# Engineering an antibody Fv against acylphosphatase

The target is acylphosphatase from Eubacteriales: MSKQIFTVRAHVIISGKVQDVYYRAKAREQALTLKLSGWIKNMPDGRVEGIFEGGREGVDKMIDWCRQGPARAVVTGLEIKWEEPLGDFSGFMISPTRA

The starting Fv, with each chain numbered sequentially: VH: EVQLVQSGAEVKKPGSSVKVSCKASGGIFEYYIFSWVRQAPGQGLEWMGGILLLLDTTNYAQKFQGRVTITADESTSTAYMELSSLRSEDTAVYYCARRRIVATKLNESWGQGTLVTVSS VL: NFMLTQPHSVSESPGKTVTISCTRSSGSITSNFMYWYQQRPGSAPTTVIYRDDRRPSGVPDRFSGSIDSSSNSASLTISGLKTEDEADYYCQSRGDATLSRVFGGGTKLTVL

Folding the sequences together gives this model.
Amino acid sequence: MSKQIFTVRAHVIISGKVQDVYYRAKAREQALTLKLSGWIKNMPDGRVEGIFEGGREGVDKMIDWCRQGPARAVVTGLEIKWEEPLGDFSGFMISPTRA
Amino acid sequence: EVQLVQSGAEVKKPGSSVKVSCKASGGIFEYYIFSWVRQAPGQGLEWMGGILLLLDTTNYAQKFQGRVTITADESTSTAYMELSSLRSEDTAVYYCARRRIVATKLNESWGQGTLVTVSS
Amino acid sequence: NFMLTQPHSVSESPGKTVTISCTRSSGSITSNFMYWYQQRPGSAPTTVIYRDDRRPSGVPDRFSGSIDSSSNSASLTISGLKTEDEADYYCQSRGDATLSRVFGGGTKLTVL
């Protein structure tokens, strides 16, 4: 069975005290441990946005981690939209902060 | 409906440069991977490079490293490809394509192509 | 890194079925999703298969894609061939870097 049949993609938006608390850096560490590809970025409105693509179990665990976040974060909401995985990303990247 | 419109055909001399534009309509520009793919007469598709502003990432095919520069101007929703030190074998149709990285299903479109002819 | 190899040409009669192969030279065919593009003369390519076996909206269900890990290849199958299917077909996978695209050499389909 091809690994691609079990590949999933989650697009998430995370609300709360989630910027300037090492959220993105810790999320990248977690995503790499779970063998996920994708990205994470700070939104101008104070939220965090990300794409997690990989095995179903890994993506589910990543979402569970996102509900808690790192110790300094206070997560108040999590929006999930499931998308078709397209295989666009090699590894997991942090989007640079822009003005 | 036309999502990507490229600049017009160009005739260039060997040793010069060409810069092809690709104007996008609709969508949030930074959420698209823009790819540049060329096709010489009677030949196959050849990837040259791509850009994704969301990740501040530009990648080039090794064959074109040092001769190609890919840029984007988000304010005008336009991607650019510049190829320098042109030779006759660079005569080709140059395509831009974009694929949305945030989509529930595949969202991909191609420009109409730009013929660049390099001749003396 | 890797190459995708396609037959140079294939031909078949209207109403019949054709299969176009795409063989990966190194690494597993299952490592990256396979895309298939159709290109008619004078036109830009259009996607007919993505994610190995999915059809974009508007692509007839007589187009199908498959993966064979034992031969390290992908296939595009077109059943019920029509003269309008006469075109060049390219397979494509992402390469090692984000943004990179590796195209097969292309296959000219002639419908006799």

Nothing here has been measured in the lab; the structures and the effects on binding are all model predictions.

## 1. VH Val102Lys/VL Thr30Tyr/VL Thr98Asp

With VH Val102Lys/VL Thr30Tyr/VL Thr98Asp in place, predicted binding falls far below that of the starting design, and no reliable complex emerges. Originally, VH Val102 rests against target His11 and Trp39, while VL Thr98 contacts target Phe89 and hydrogen-bonds to the Ser90 backbone. VL Thr30 only grazes target Ser2. Putting charges against aromatic surfaces is plausibly costly, but the three swaps cannot be separated.

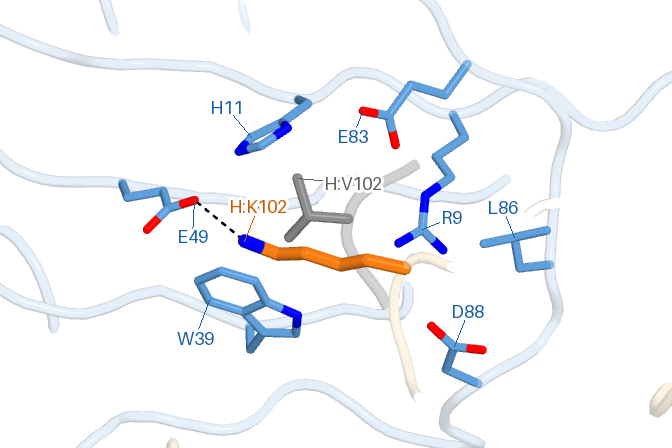
VH Val102Lys near target His11, Trp39 and Glu49, with the old side chain gray, the new one orange and target residues blue. Dashes in these pictures mark polar contacts in a single prediction; the text follows the consensus of the predictions, so the two can differ.

## 2. VL Thr30Trp

VL Thr30Trp makes predicted binding much weaker than in the starting design, which remains the current lead. The threonine hardly reaches target Ser2, so lost contacts do not explain the drop. An indole may be too bulky beside the target's N-terminus, though the variant's placement is too uncertain to show this.

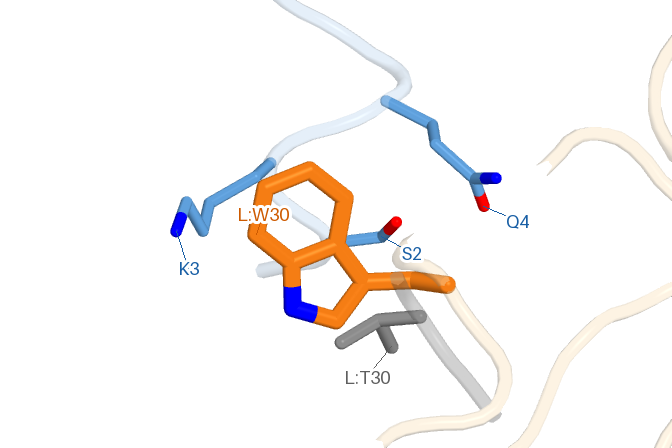
VL Thr30Trp overlaid on the earlier design's pose, beside target Ser2, Lys3 and Gln4.

## 3. VH Lys105Arg/VL Arg94Asn/VL Ala97Gly

This variant carries VH Lys105Arg/VL Arg94Asn/VL Ala97Gly; computed affinity decreases sharply relative to the current lead, with no dependable binding mode. VH Lys105 and VL Ala97 merely brush target Glu84 and Ser90, respectively. VL Arg94 does more, hydrogen-bonding to the backbone of target Gly87 and lying against Asp88 and Ser90. Shortening it is the likeliest culprit, although this variant does not isolate it.

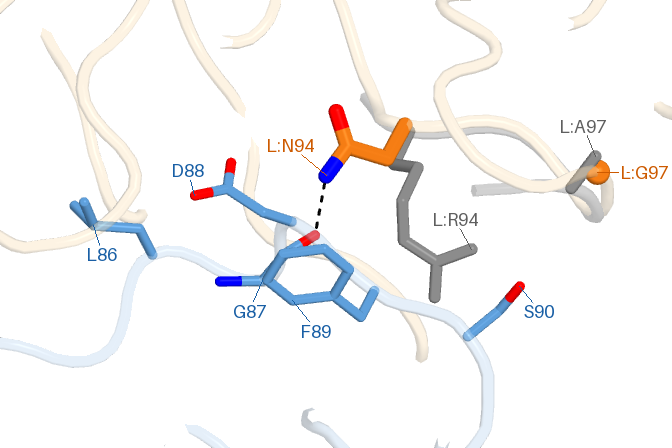
VL Arg94Asn/VL Ala97Gly beside the target stretch from Leu86 to Ser90.

## 4. VH Arg99Ile

Consider VH Arg99Ile, which is predicted to worsen binding greatly. In the current lead, this CDR-H3 arginine forms a salt bridge with target Asp88. Isoleucine offers the carboxylate neither a charge nor a hydrogen bond, which probably explains why the Fv no longer docks convincingly.

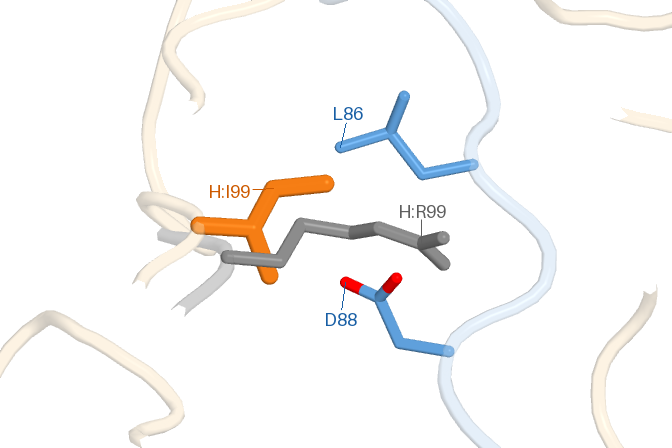
VH Arg99Ile with target Leu86 and Asp88.

## 5. VL Phe33Lys

What happens to modelled binding with VL Phe33Lys is that it goes down steeply, leaving the complex poorly defined. The CDR-L1 phenylalanine covers target Pro85, Leu86 and Gly87. A flat ring seems to suit this largely nonpolar stretch much better than a flexible, charged chain does.

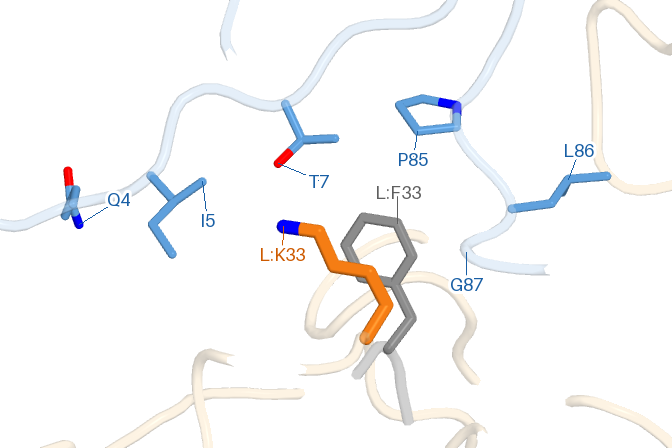
VL Phe33Lys with target Gln4, Thr7, Pro85, Leu86 and Gly87.

## 6. VL Asp52Thr

With VL Asp52Thr in place, predicted binding rises, and this variant becomes the current lead. The CDR-L2 aspartate makes only glancing contact with target Gln4, whereas threonine hydrogen-bonds to it. The VL Thr30 backbone also gains a bond to that glutamine, and VH Leu52 meets target Phe89, although the VL Asp96 backbone loses its bond to target Ser90. A small, neutral hydroxyl side chain may let VL settle closer to the target's N-terminal segment.

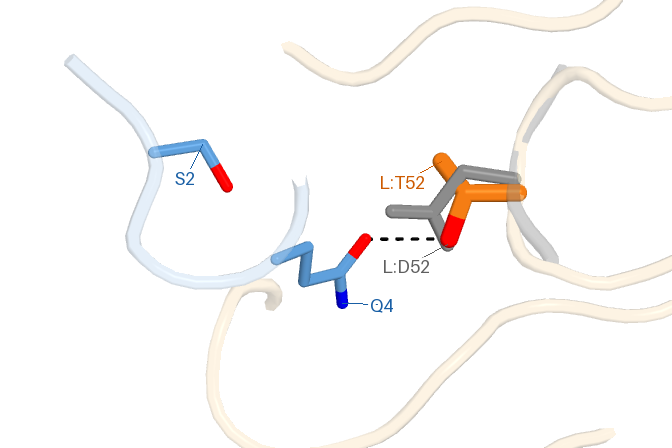
VL Asp52Thr with target Ser2 and Gln4.

## 7. VH Asp56Glu/VH Val102Thr/VL Ala97Ser

VH Asp56Glu/VH Val102Thr/VL Ala97Ser makes predicted binding stronger, and all three swaps carry forward. VH Glu56 sits against target Pro96 as the aspartate did, and VL Ser97 still only skims target Ser90. VH Thr102 keeps valine's contacts with target His11 and Trp39 and adds Ile51. Threonine preserves the branched shape while adding a hydroxyl, which may suit this partly polar sheet surface, but the gain belongs to the three swaps together.

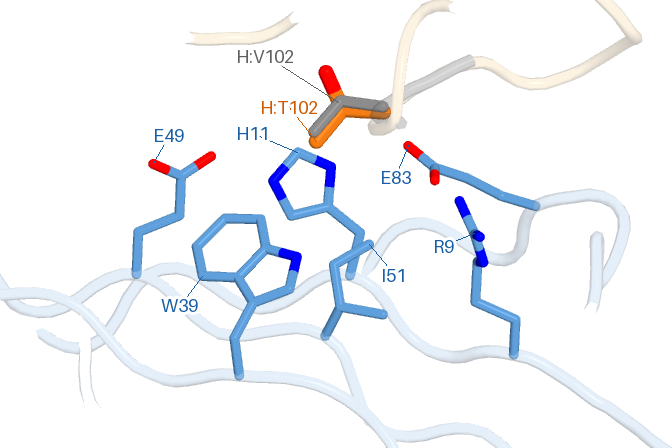
VH Val102Thr among target Arg9, His11, Trp39, Glu49 and Ile51.

## 8. VL Thr30Trp

Here VL Thr30Trp goes onto the updated Fv; expected affinity decreases greatly relative to the current lead. Tryptophan keeps the backbone hydrogen bond to target Gln4 and adds packing against Ser2 and Gln4, while VL Arg51 gains a bond to the target Gln4 backbone.

The losses lie elsewhere. VH Leu52 leaves target Phe89, VH Thr102 leaves target Ile51, and the backbone bond between VL Leu99 and target Asp88 breaks. Accommodating a large ring at the rim appears to shift the Fv away from more valuable contacts.

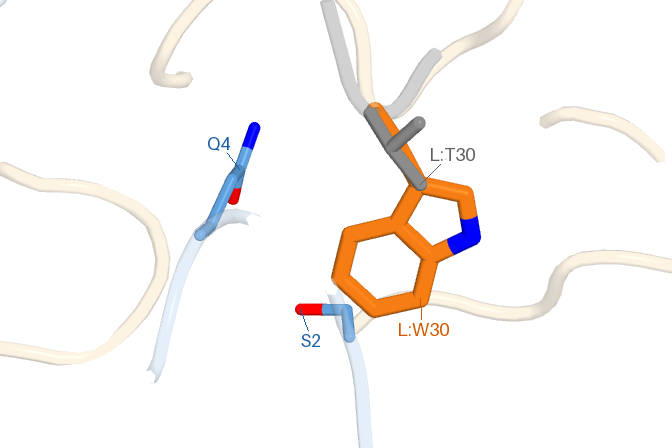
VL Thr30Trp with target Ser2 and Gln4.

## 9. VL Arg51Val/VL Pro56Ala

Consider VL Arg51Val/VL Pro56Ala, which improves computed binding and becomes the current lead. Before the swap, VL Arg51 forms a salt bridge with target Glu84, hydrogen-bonds to the Thr7 backbone and touches Pro85. Valine gives up the polar interactions and nestles against target Pro85 and Leu86, while VL Phe33 loses contact with that leucine.

A compact hydrophobe may fit here well enough to outweigh a salt bridge. However, VL position 56 has no persistent target contact in either form and could be helping indirectly through loop shape.

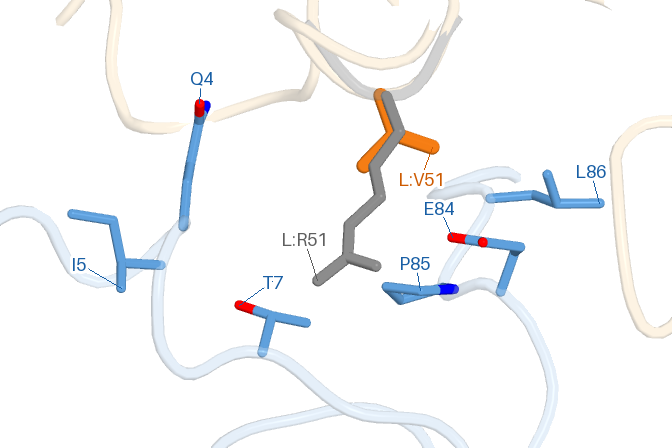
VL Arg51Val with target Thr7, Glu84, Pro85 and Leu86.

## 10. VH Thr102Val/VL Arg94Asn

With VH Thr102Val/VL Arg94Asn, predicted binding goes down heavily, and the model cannot place the Fv with confidence. VH Thr102 contacts target His11, Trp39 and Ile51, but earlier leads dock with valine there. Suspicion therefore falls mainly on VL Arg94Asn, shared with variant 3. Asparagine is probably too short to reproduce the arginine's bond to the target Gly87 backbone.

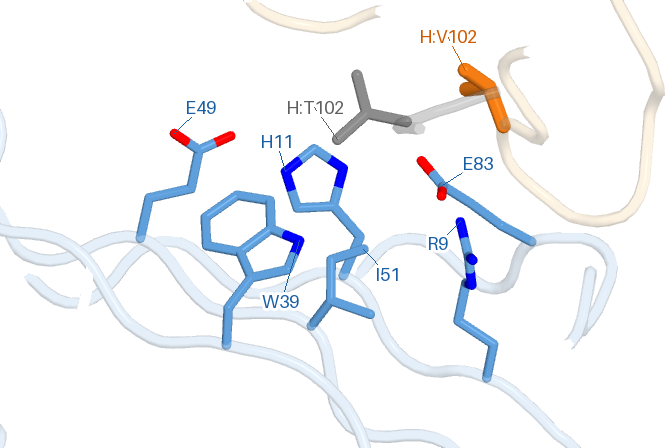
VH Thr102Val superimposed on the earlier design's pose, with target His11, Trp39 and Ile51.

## 11. VH Leu55Asn/VH Arg99His/VL Arg94Trp

With VH Leu55Asn/VH Arg99His/VL Arg94Trp in place, modelled binding falls drastically, and no trustworthy structure results. In the current lead, VH Leu55 sits among target Trp39, Phe89, Met93 and Ser95, a mostly hydrophobic patch that should suit asparagine poorly. Both arginines engage target Asp88, and neither histidine nor tryptophan offers the same flexible, positively charged arm. Any of the three could be responsible.

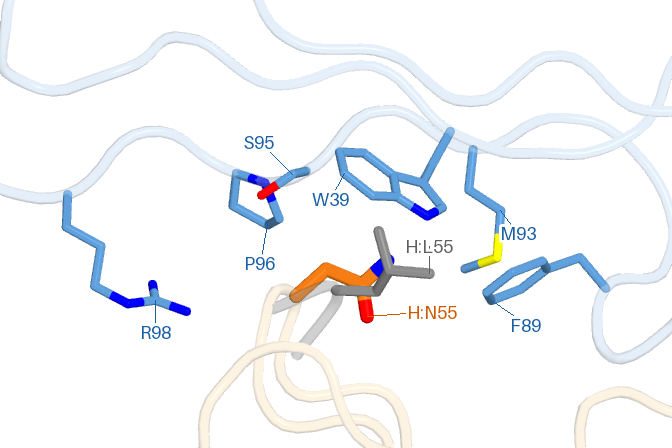
VH Leu55Asn overlaid on the earlier design's pose, with target Trp39, Phe89, Met93 and Ser95.

## 12. VL Arg94Ser

VL Arg94Ser alone makes predicted binding much weaker, leaving the docking uncertain. This isolates the CDR-L3 arginine. Serine can donate a hydrogen bond, but presumably cannot reach the target Gly87 backbone or cover Asp88 and Ser90 as arginine does.

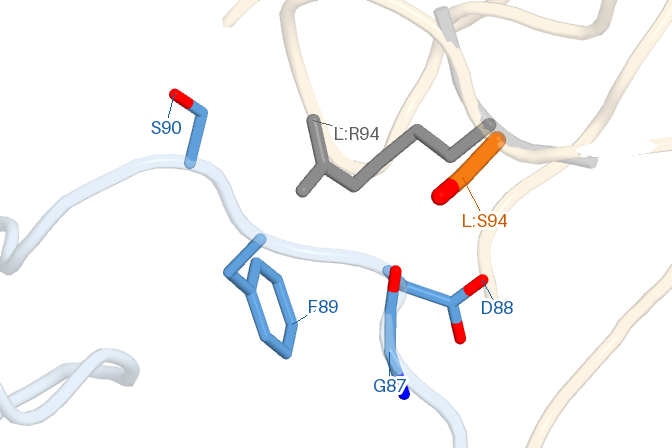
VL Arg94Ser placed on the earlier design's pose, beside target Gly87 through Ser90.

## 13. VL Arg94Leu

This variant carries VL Arg94Leu; computed affinity again decreases sharply relative to the current lead, without a credible complex. Leucine could mimic part of arginine's aliphatic stem, but its side chain cannot hydrogen-bond to target Gly87. Together with the serine result, this suggests the site needs both length and a donor group, perhaps also a positive charge near target Asp88.

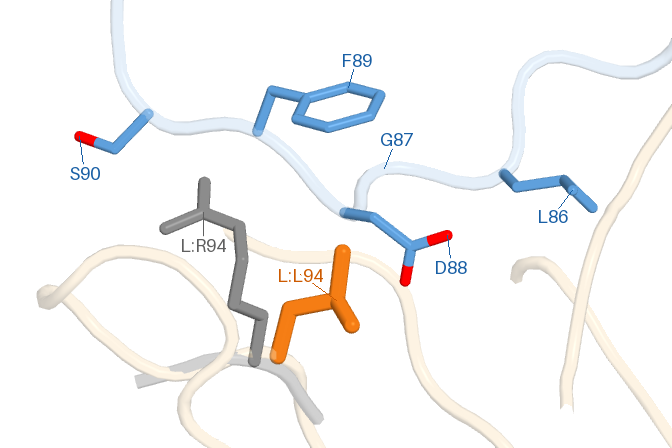
VL Arg94Leu placed on the earlier design's pose, beside target Leu86 through Ser90.

## 14. VL Arg54His

Consider VL Arg54His, which leaves predicted binding about the same and is not kept. The CDR-L2 arginine scarcely meets target Glu84, whereas histidine lies against it and forms a hydrogen bond. Meanwhile, VL Val51 loses contact with target Pro85. The changes may offset each other, or both may matter little.

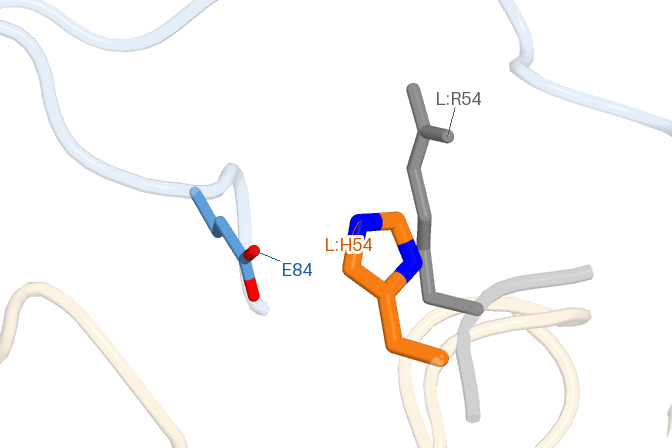
VL Arg54His with target Glu84.

## 15. VH Ala103Lys

What happens to expected binding with VH Ala103Lys is that it goes down. The CDR-H3 alanine hydrogen-bonds through its backbone to target Glu83. Lysine loses that bond and only grazes target Glu83 and Glu84, forming no salt bridge despite the complementary charge. VL Phe33 regains target Leu86, while VL Val51 loses target Pro85. The longer side chain may keep the loop's backbone from approaching closely.

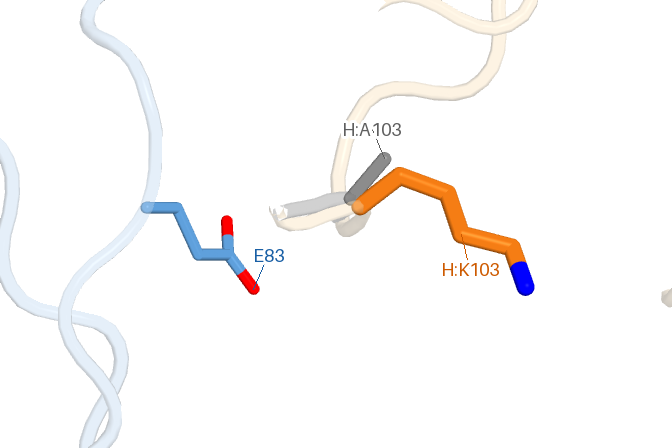
VH Ala103Lys with target Glu83.

## 16. VH Lys105Asn/VL Thr98Gln

With VH Lys105Asn/VL Thr98Gln in place, predicted binding falls. VH position 105 stays at the fringe of target Glu84. VL Gln98 keeps threonine's contact with target Phe89 and its bond to the Ser90 backbone, and adds a bond to the Asp88 backbone, but trades packing against Met93 for Ser90.

Nearby, VL Asp96 and VL Leu99 lose their backbone bonds to target Ser90 and Asp88, respectively, and VL Phe33 and VL Val51 change contacts as in variant 15. Glutamine may be making its new bond at the expense of CDR-L3's overall fit, though the VH swap could also contribute.

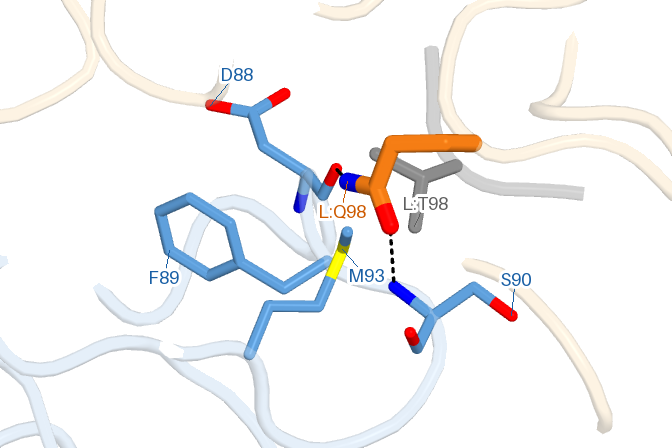
VL Thr98Gln with target Asp88, Phe89, Ser90 and Met93.

## 17. VH Leu54Asp/VH Thr104Pro/VL Leu99Gln

VH Leu54Asp/VH Thr104Pro/VL Leu99Gln makes modelled binding far weaker. VH Leu54 leans on target Trp39 and Lys41. Aspartate replaces that packing with salt bridges to target Lys41 and Arg98, keeping the backbone bond to Ser95. VH position 104 remains marginal, and VL Gln99 loses the backbone bond to target Asp88.

VH Leu52 and VH Leu55 also leave target Phe89, and VH Thr102 leaves target Ile51, although VL Arg94 gains target Phe89 and VL Phe33 gains target Leu86. The new salt bridges apparently cannot pay for a loosened hydrophobic center, whichever swap causes it.

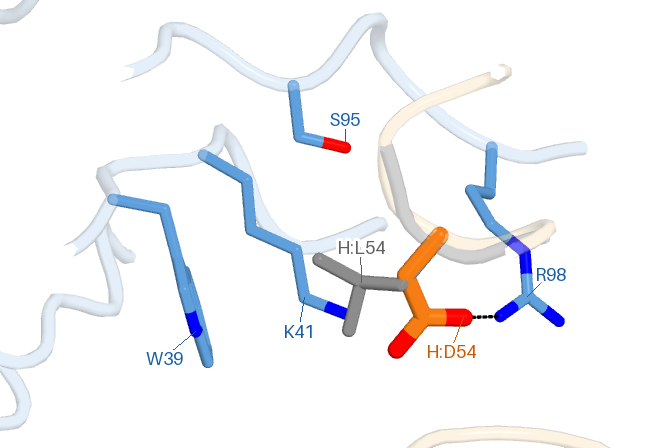
VH Leu54Asp with target Trp39, Lys41, Ser95 and Arg98.

## 18. VH Ile101Trp

This variant carries VH Ile101Trp; predicted affinity decreases greatly relative to the current lead, and the binding mode is unresolved. The CDR-H3 isoleucine fits against target Trp39 and Phe89 while its backbone hydrogen-bonds to target Arg9. Tryptophan is also hydrophobic, so size and shape are the likely problem.

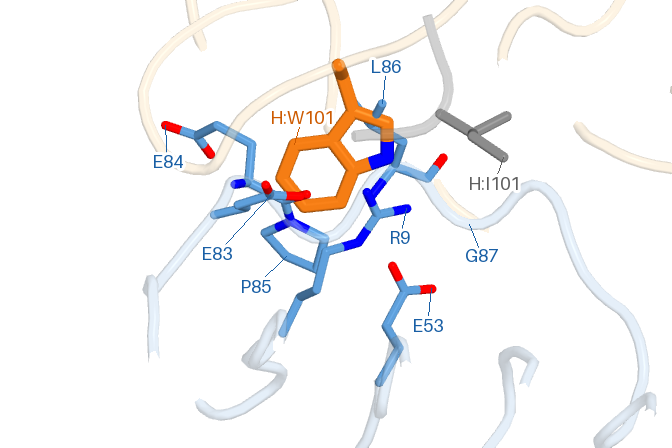
VH Ile101Trp overlaid on the earlier design's pose, with target Arg9, Glu53 and Glu83 through Gly87.

## The final design and what the target wants

The best design is variant 9, predicted to bind far better than the start. It carries VH Asp56Glu/VH Val102Thr and VL Arg51Val/VL Asp52Thr/VL Pro56Ala/VL Ala97Ser.

Its sequence is: VH: EVQLVQSGAEVKKPGSSVKVSCKASGGIFEYYIFSWVRQAPGQGLEWMGGILLLLETTNYAQKFQGRVTITADESTSTAYMELSSLRSEDTAVYYCARRRITATKLNESWGQGTLVTVSS VL: NFMLTQPHSVSESPGKTVTISCTRSSGSITSNFMYWYQQRPGSAPTTVIYVTDRRASGVPDRFSGSIDSSSNSASLTISGLKTEDEADYYCQSRGDSTLSRVFGGGTKLTVL

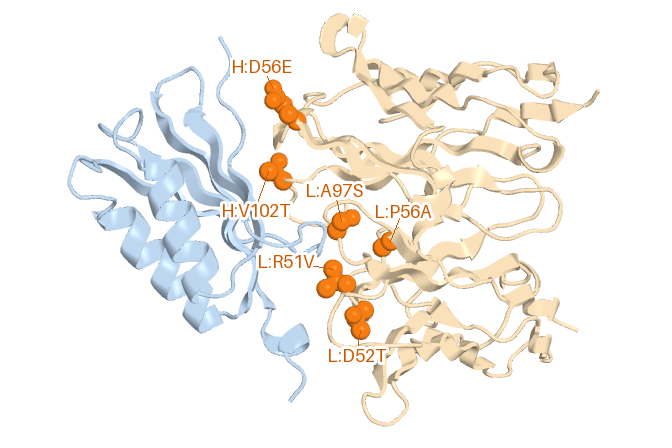
The whole final complex, with the target pale blue, the binder pale orange and side chains that differ from the start as orange spheres.

The predictions favor medium-sized aliphatic side chains around target Trp39 and Phe89, supplied by VH Leu52, Leu54, Leu55 and Ile101, with a small branched residue at VH position 102. Along the target loop from Pro85 to Ser90, they favor an aromatic ring at VL position 33 and arginines at VH position 99 and VL position 94, each supported by single swaps.

At the edges, the predictions prefer compact residues: VL Thr30 and VL Thr52 by target Gln4, and VH Ala103 by target Glu83. VL Val51 and VL Thr98 fit this pattern, though their evidence comes from combined swaps. They argue against replacing either key arginine, putting charges on the hydrophobic patches, or forcing tryptophan into VL position 30 or VH position 101. A new local contact is expected to help only if the packing and backbone hydrogen bonds elsewhere largely survive it.